The target was the head-tail adaptor protein.

Target sequence: MIWKSCDLQIKEGQTEDVLGNQTGGKWSTVKKTVCRFTPWTDEQISLEGREVTRNEQRFAIPVLFSDFPECSHTVIDGVRQEITQKIDLAPRYTVIQVKVYKE

Starting minibinder sequence: QHNSKNLSKRERRLAARIRRLMAILNRIEAILDSEDEDIDYDRVSGRLDRAEDRIDELEKEVRGSAELRAMLRRVMRKLTKNEAKYAPRDLQ

Predicted complex (target, then binder):
């Protein structure tokens, strides 16, 4: 099994501009952990009620869901990705889903 | 809570398999907790992968027994703890 380094991050210090947009801020790592790739199963796709696209990936993280910090993004292999879903698979791990752009 | 200590023959065989997995994972944990600089991480990785495969097989077989499911869940948690200890060391 191949594990990768995974930083769990939030963006701190954002301010709102005159149009209501969030601007500024910087990324802060709230937890450094590890992950491994976990593809979607057919059952998971059916239960979600939506088509899982090629630009979404799932990773298993060996941290209990109850201990999982508030975070919005991951950094894996130097690439920051937005977390779109967190799935509790206690007692084994937390599964996260992220958006991945491929060129 | 266990309400009965009388398991069927099949359930006793499953329980024995679950206990063997726990023993294996406890030995791996001891290795990972040691200060030994010569830990064979490829061998540890292979043992953890095999343990995961055995857990997946057992999960299907214990679905009808709350007691065996509870035993297997403890093994699952031990596997996850070992993975959390192993993976950062492998990345170095």
């Amino acid at each position: 099994m191949i594990w990768k380094s995974c930083d769990l991050q939030i963006k701190e210090g954002q301010t709102e501009d005159v149009l209501g947009n969030q601007t500024g801020g910087k990324w802060s790592t709230v937890k450094k952990t590890v992950c491994r790739f976990t593809p979607w199963t057919d059952e998971q796709i059916s239960l979600e009620g939506r088509e899982v696209t090629r630009n979404e990936q799932r990773f298993a993280i060996p941290v209990l869901f109850s201990d999982f910090p508030e975070c919005s993004h991951t950094v894996i292999d130097g690439v920051r990705q937005e977390i779109t879903q967190k799935i509790d698979l206690a007692p084994r791990y937390t599964v996260i889903q992220v958006k991945v752009y491929k060129e | 809570q266990h309400n009965s200590k009388n398991l069927s023959k099949r359930e006793r065989r499953l329980a024995a398999r679950i206990r063997r997995l726990m023993a294996i994972l406890n030995r791996i944990e001891a290795i990972l907790d040691s200060e030994d600089e010569d830990i064979d991480y490829d061998r540890v990785s292979g043992r953890l992968d095999r343990a995961e495969d055995r857990i997946d097989e057992l999960e299907k077989e214990v679905r009808g027994s709350a007691e065996l499911r509870a035993m297997l869940r403890r093994v699952m948690r031990k596997l996850t703890k070992n993975e959390a200890k192993y993976a950062p060391r492998d990345l170095q």

All structures and effects were computed rather than measured, with each effect drawn from a comparison of predicted interfaces.

## Mutant D90Y

Introducing D90Y gave an improvement in predicted binding. This position lay in a loop near the binder's C terminus, and neither aspartate nor tyrosine kept steady contact with the target. Nearby, the binder's Leu91 came to rest against target Trp3, while its Tyr86 stopped doing so. That exchange did not clearly explain the gain. The mutant became the running best.

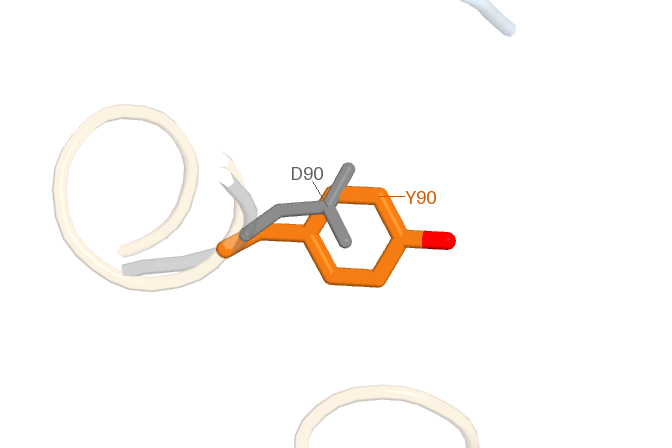
D90Y, with the old side chain in gray and the new one in orange; target residues, blue in these close-ups, were too distant to be drawn here. Here and below, any dashes link polar atoms that lie close in one sampled model; some don't hold up in repeat predictions, and the text doesn't count them.

## Mutant R77V

When R77V was modeled, the complex with the target was destabilized. Arg77, in the binder's third helix, had lain against target Leu64 and Pro91, whereas valine reached only Pro91. Arginine's long hydrocarbon stem can serve as a packing surface, and its reach was probably what valine lacked. New contacts from binder Tyr86 and Leu91 did not compensate, and Arg77 was retained.

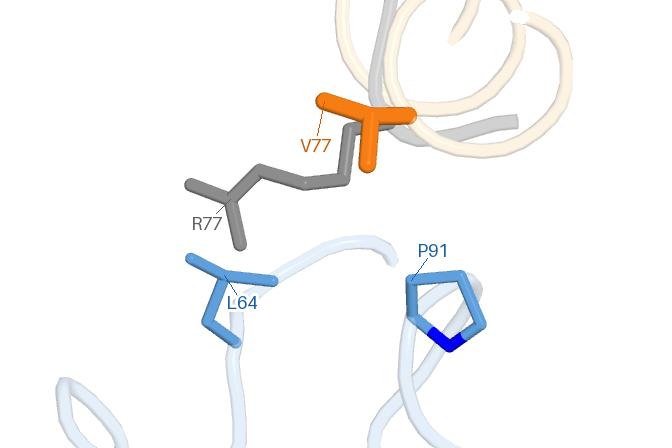
R77V beside target Leu64 and Pro91.

## Mutant I55W

The effect of I55W on this binder was to lower predicted affinity sharply. Ile55, in the second helix, had only grazed target Arg92. With tryptophan there, the binder could not be placed reliably on the target. The large indole may have crowded the interface or the binder's own helices, but there were no dependable contacts to confirm this. The mutation was dropped.

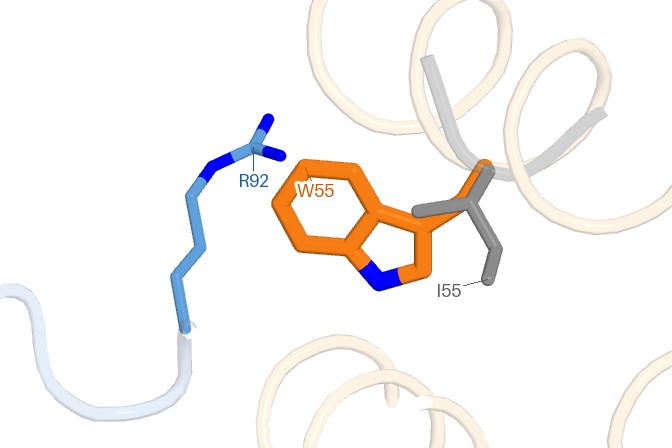
I55W with target Arg92.

## Mutant T80F

For T80F, the model indicated greatly impaired binding. Thr80, in the binder's third helix, had nestled against target Pro62 and Arg92 and formed a hydrogen bond to the Arg92 backbone. The mutant yielded no trustworthy arrangement of the complex. A rigid phenyl ring was plausibly too large for a site so near the target's main chain, and threonine stayed.

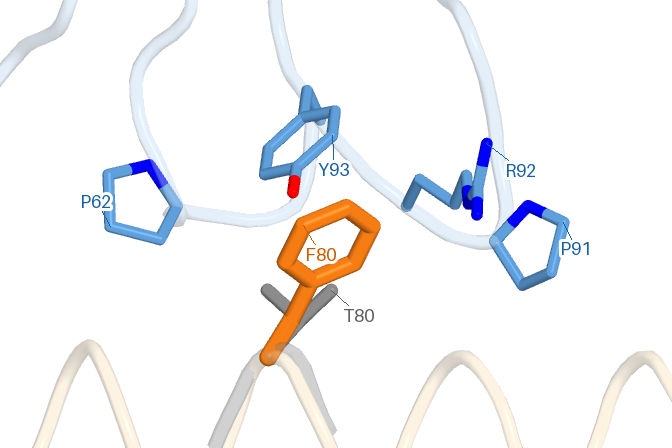
T80F, laid onto the earlier design's pose, with target Pro62, Pro91, Arg92 and Tyr93.

## Mutant M76G

Introducing M76G produced no appreciable shift in predicted binding. Met76, in the binder's third helix, had covered target Pro91 and Arg92, while glycine merely brushed Arg92. Binder Arg77 also lost target Leu64, and binder Tyr86 gained a hydrogen bond to target Trp3. Either the methionine contributed little or these changes offset one another. The mutation was not kept.

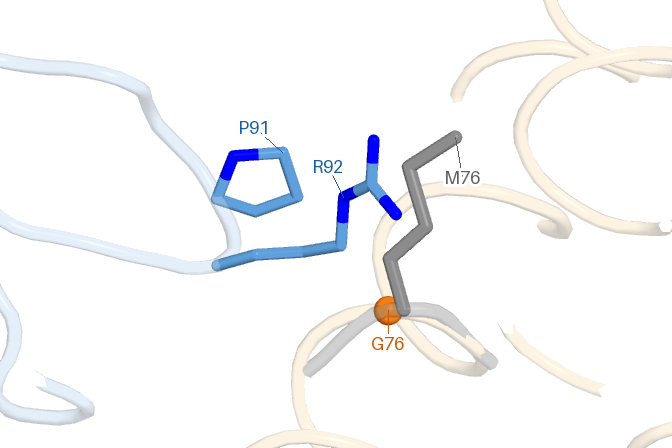
M76G opposite target Pro91 and Arg92.

## Mutant E83M

When E83M was modeled, the complex was stabilized. Glu83, in the binder's third helix, had leaned on target Trp3 and made a hydrogen bond to target Tyr93. Methionine gave up that bond but stayed against Trp3, whose broad ring probably suited an uncharged, flexible neighbor better than a carboxylate. Binder Tyr86 also gained packing and a hydrogen bond with Trp3, and binder Thr80 moved its backbone bond from target Arg92 to Pro91. E83M joined D90Y in the running best.

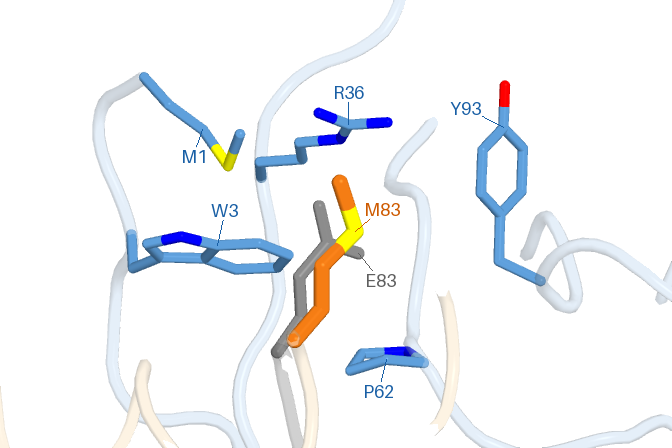
E83M among target Met1, Trp3, Arg36, Pro62 and Tyr93.

## Mutant S45M

What S45M did to this binder was to lower its predicted affinity steeply. Ser45, in the second helix, had no lasting contact with the target. Methionine reached target Trp3, and further contacts appeared elsewhere, but binder Tyr86 lost its packing on that same ring. Competition for Trp3 was one possible cause, though the contacts did not account for so large a loss. The mutant was set aside.

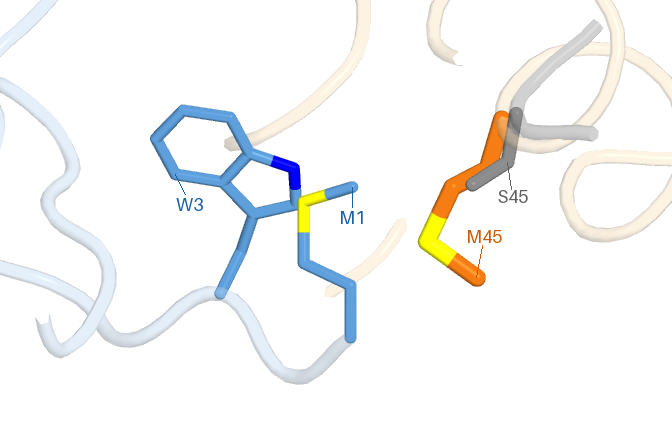
S45M near target Met1 and Trp3.

## Mutant M76D

The prediction for M76D was severely impaired binding. Aspartate, like the binder's Met76, lay against target Pro91 and Arg92, and it added a salt bridge to Arg92. Binder Glu52 also gained contacts with target Arg92 and Tyr93. Since glycine had been tolerated here, losing methionine was an unlikely cause. Stripping water from a carboxylate beside the nonpolar proline may have cost more than the salt bridge returned. Met76 remained.

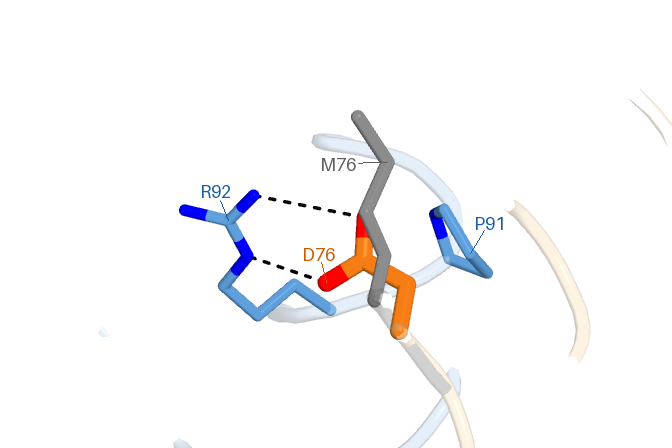
M76D with target Pro91 and Arg92.

## Mutant M83R

Introducing M83R brought a large decline in predicted binding. The binder's Met83 had rested on target Trp3, but the arginine mutant had no well-defined placement on the target. With both glutamate and arginine faring worse than methionine, the site appeared to prefer an uncharged side chain. Repulsion from nearby target Arg36 might have added to the penalty. Met83 was kept.

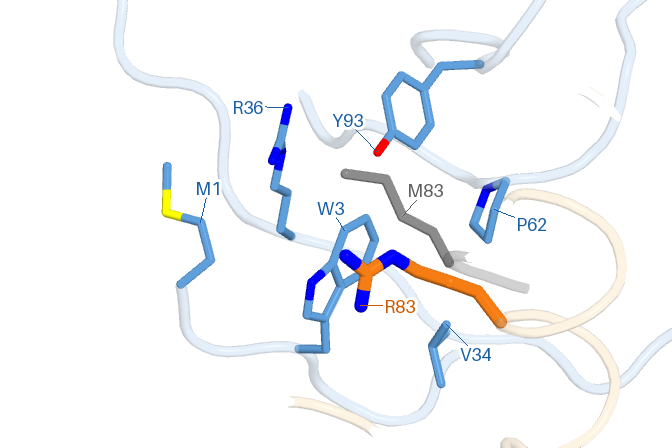
M83R with target Met1, Trp3, Val34, Arg36, Pro62 and Tyr93.

## Mutant T80Q

With T80Q, the modeled complex became less stable. The binder's Thr80 had touched target Pro62 and Arg92 and bonded to the Pro91 backbone. Glutamine lay against all of these residues and formed its hydrogen bond with the Pro62 backbone instead, while binder Glu52 gained contacts with target Arg92 and Tyr93. Polarity alone was apparently not enough, and the longer side chain probably fitted the space less well. The running best was unchanged.

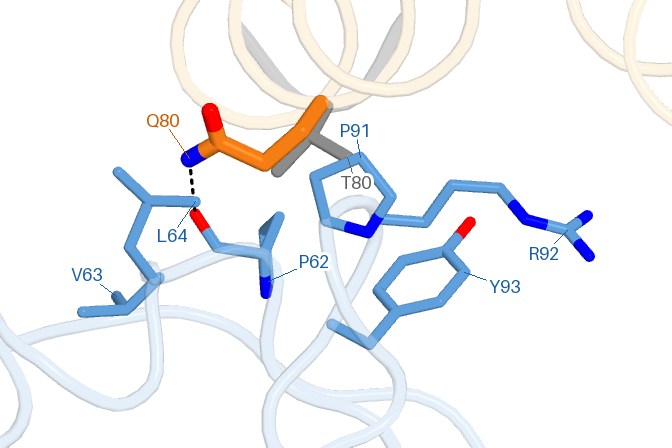
T80Q with target Pro62 to Leu64 and Pro91 to Tyr93.

## Mutant S45D

The effect of S45D was to raise predicted affinity. Where the binder's Ser45 had found no steady partner, aspartate formed a hydrogen bond to the backbone of target Met1. A short carboxylate is a good acceptor and probably suited the target's amino terminus, without reaching onto Trp3 as methionine had. Binder Thr80 also recovered its bond to the backbone of target Arg92, and binder Met83 gained contact with target Arg36. The running best became S45D/E83M/D90Y.

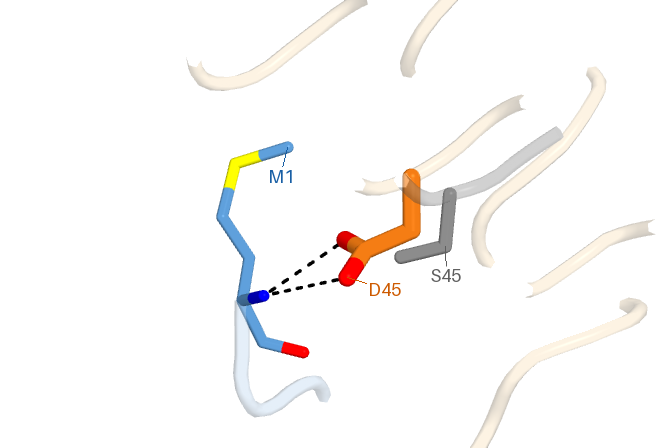
S45D beside target Met1.

## Mutant R77V on S45D/E83M/D90Y

For R77V in this background, the model indicated impaired binding. Valine again kept target Pro91 but fell short of Leu64. The binder also lost hydrogen bonds to the target backbone, from its Arg73 to Ala90 and from its Thr80 to Pro91. The loss of Leu64 was common to both backgrounds, which supported the idea that length mattered at this position. Arg77 stayed.

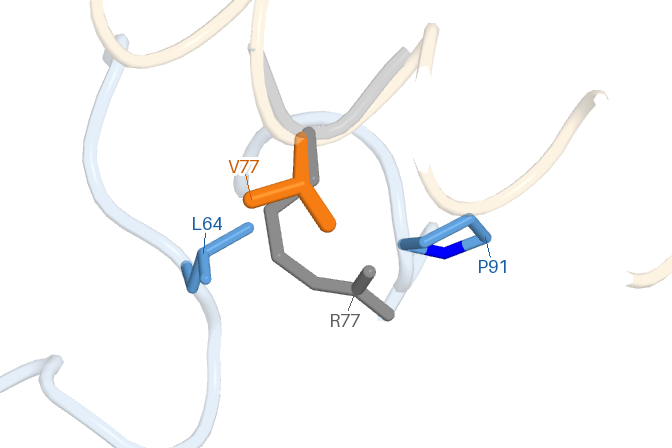
R77V with target Leu64 and Pro91.

## Mutant Q1N

Introducing Q1N left predicted binding about where it was. The mutation shortened an amide side chain in the loop at the binder's N terminus. Neither residue engaged the target steadily, which fitted the lack of effect, and the mutation was not carried forward.

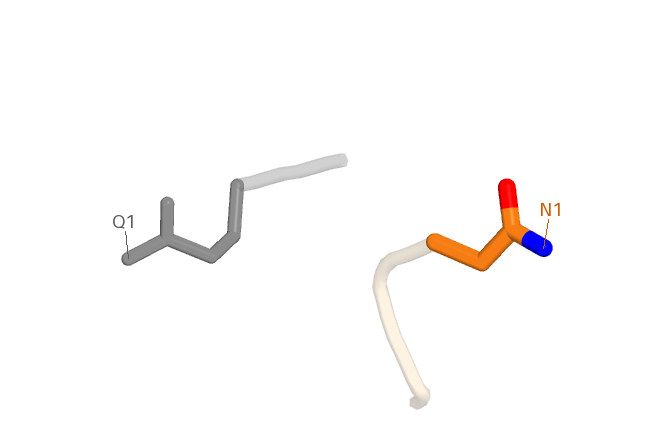
Q1N, with the old binder laid onto the new pose and no target residue near enough to draw.

## Mutant R73E

When R73E was modeled, the complex lost stability. Arg73, in the binder's third helix, had lain on target Pro91 and formed a hydrogen bond to the backbone of target Ala90. Glutamate kept only the packing, as expected of a group that cannot ordinarily donate to a backbone carbonyl. Binder Thr80 also lost its bond to Pro91, and binder Met83 parted from target Arg36, so the penalty may have been spread across the interface. Arg73 was retained.

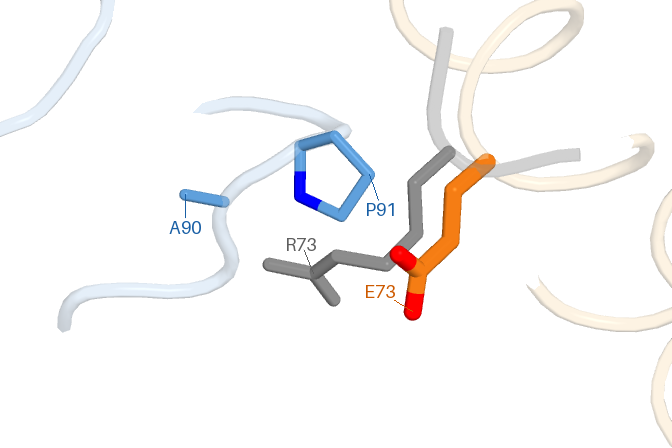
R73E next to target Ala90 and Pro91.

## Mutant V44I

In this binder, V44I kept predicted affinity essentially unchanged. Neither valine nor the slightly larger isoleucine at this second-helix position held any lasting contact with the target. The hydrogen bond from binder Arg73 to target Ala90 disappeared, suggesting that this bond alone counted for little. The running best kept Val44.

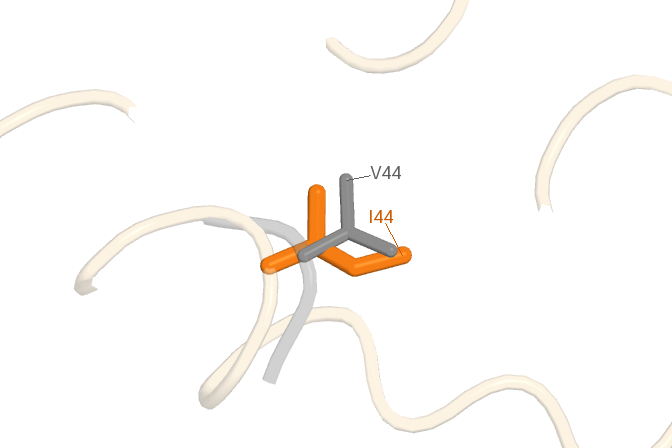
V44I, with no target residue within drawing range.

## Mutant K81R

The prediction for K81R was practically unaltered binding. Although it directly followed Thr80 in the binder's third helix, position 81 made no steady target contact as either lysine or arginine. Consecutive residues in a helix point in different directions, and the exchange also preserved the charge. It was not adopted.

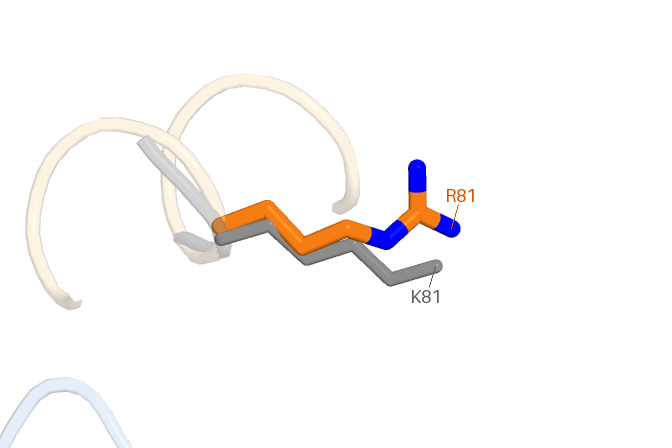
K81R, with no target residue close enough to appear.

## Mutant Y86W

Introducing Y86W led to a steep decline in predicted binding. Tyr86, in the binder's third helix, had packed against target Met1 and Trp3 and made a hydrogen bond to Trp3. Tryptophan retained only the packing on Trp3. Elsewhere, binder Met83 lost target Arg36, binder Leu91 lost target Ser5, and binder Thr80 traded its backbone bond with target Arg92 for one with Tyr93. The larger ring, lacking tyrosine's hydroxyl, seemed to disturb the seating of the helix. Tyr86 stayed.

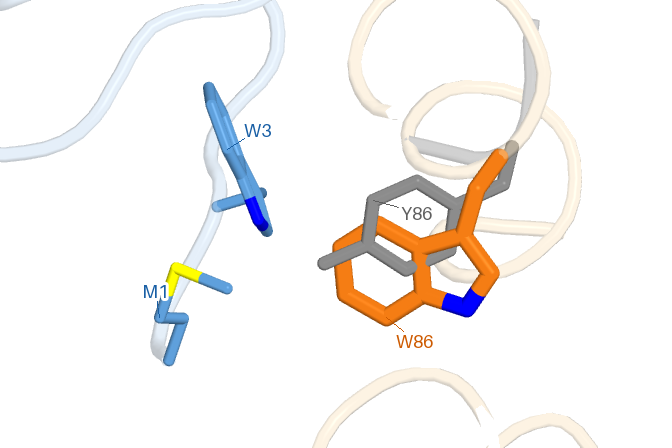
Y86W beside target Met1 and Trp3.

## Mutant T80W

When T80W was modeled, the complex was strongly destabilized. Tryptophan spread beyond threonine's partners, target Pro62 and Arg92, to reach Trp3, Arg36 and Tyr93, but it gave up the hydrogen bonds to the Pro91 and Arg92 backbone. Binder Arg73 and Met83 lost contacts too. Together with phenylalanine and glutamine, this suggested a site sized for a small residue, where wider contact could not replace a close fit. Thr80 was kept.

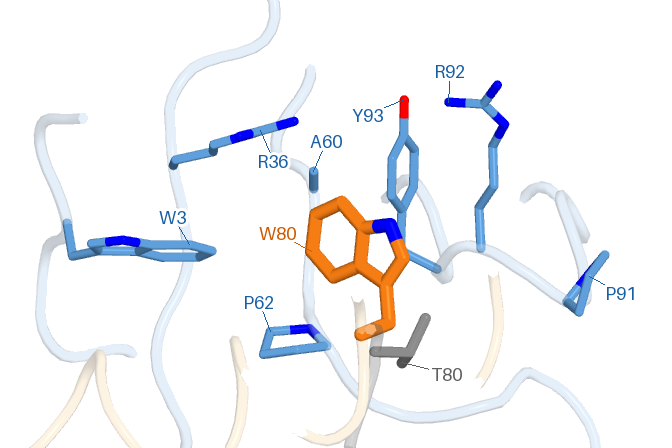
T80W among target Trp3, Arg36, Ala60, Pro62, Pro91, Arg92 and Tyr93.

## Mutant D49I

D49I left this binder's predicted affinity about the same. In the running best, Asp49 of the second helix had rested against target Met1, and isoleucine did likewise, so the charge appeared dispensable here. The bond from binder Arg73 to target Ala90 was again lost without evident cost. The mutation was not carried forward.

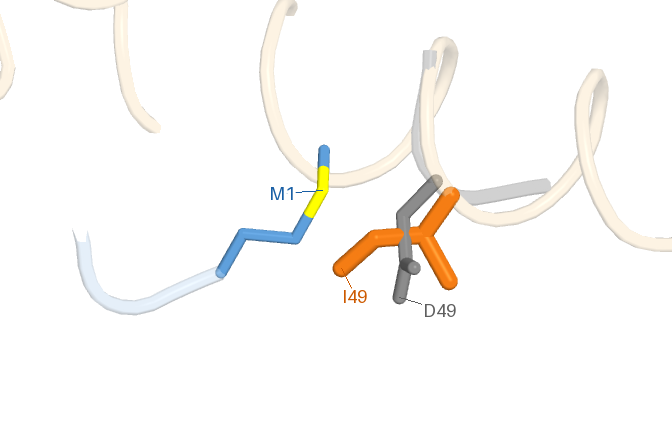
D49I against target Met1.

## The overall best design

The best design was S45D/E83M/D90Y. It was predicted to bind far better than the starting minibinder, and its interface was modeled with confidence.

Final sequence: QHNSKNLSKRERRLAARIRRLMAILNRIEAILDSEDEDIDYDRVDGRLDRAEDRIDELEKEVRGSAELRAMLRRVMRKLTKNMAKYAPRYLQ

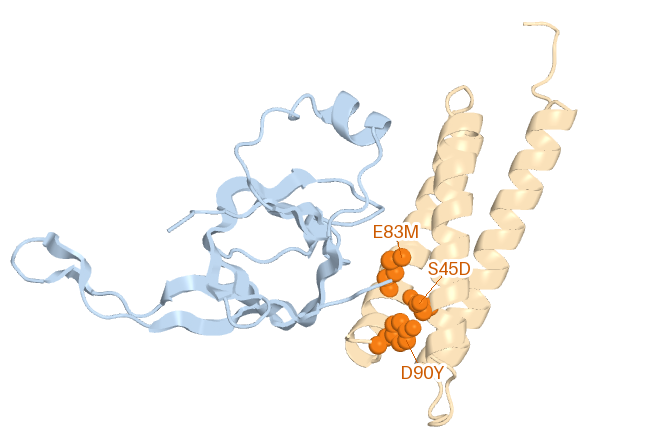
The whole final complex, with the target in pale blue, the binder in pale orange and the side chains changed by S45D/E83M/D90Y as orange spheres.

## What the target wanted from a binder

The predictions favored a binder whose third helix bridged the target's Trp3 region and the surface formed by its Pro62, Leu64, Pro91 and Arg92. Around Trp3, they preferred a flexible, uncharged methionine at binder position 83 and a tyrosine at 86 that could both pack and form a hydrogen bond. On the other surface, they preferred a small hydrogen-bonding threonine at 80, accompanied by long arginines at 73 and 77.

In the second helix, the predictions favored aspartate at 45, directed at the backbone of target Met1. Tyrosine was also favored at loop position 90, although no direct contact explained it. The final model included salt bridges from binder Glu52 to target Arg36 and from binder Asp56 and Glu59 to target Arg92, as well as packing by the binder's Ala84, Ala87, Pro88, Leu91 and Gln92. None of these residues was mutated, so their importance remained untested.

The predictions weighed against larger side chains at 80, tryptophan at 55 or 86, methionine at 45, valine at 77, an acid at 73 or 76, and either charge at 83. They were indifferent to isoleucine at 49, glycine at 76 and the conservative changes at 1, 44 and 81. Several mutants gained contacts yet lost predicted affinity, so what the predictions appeared to favor was a side chain whose size and charge matched its own part of the target.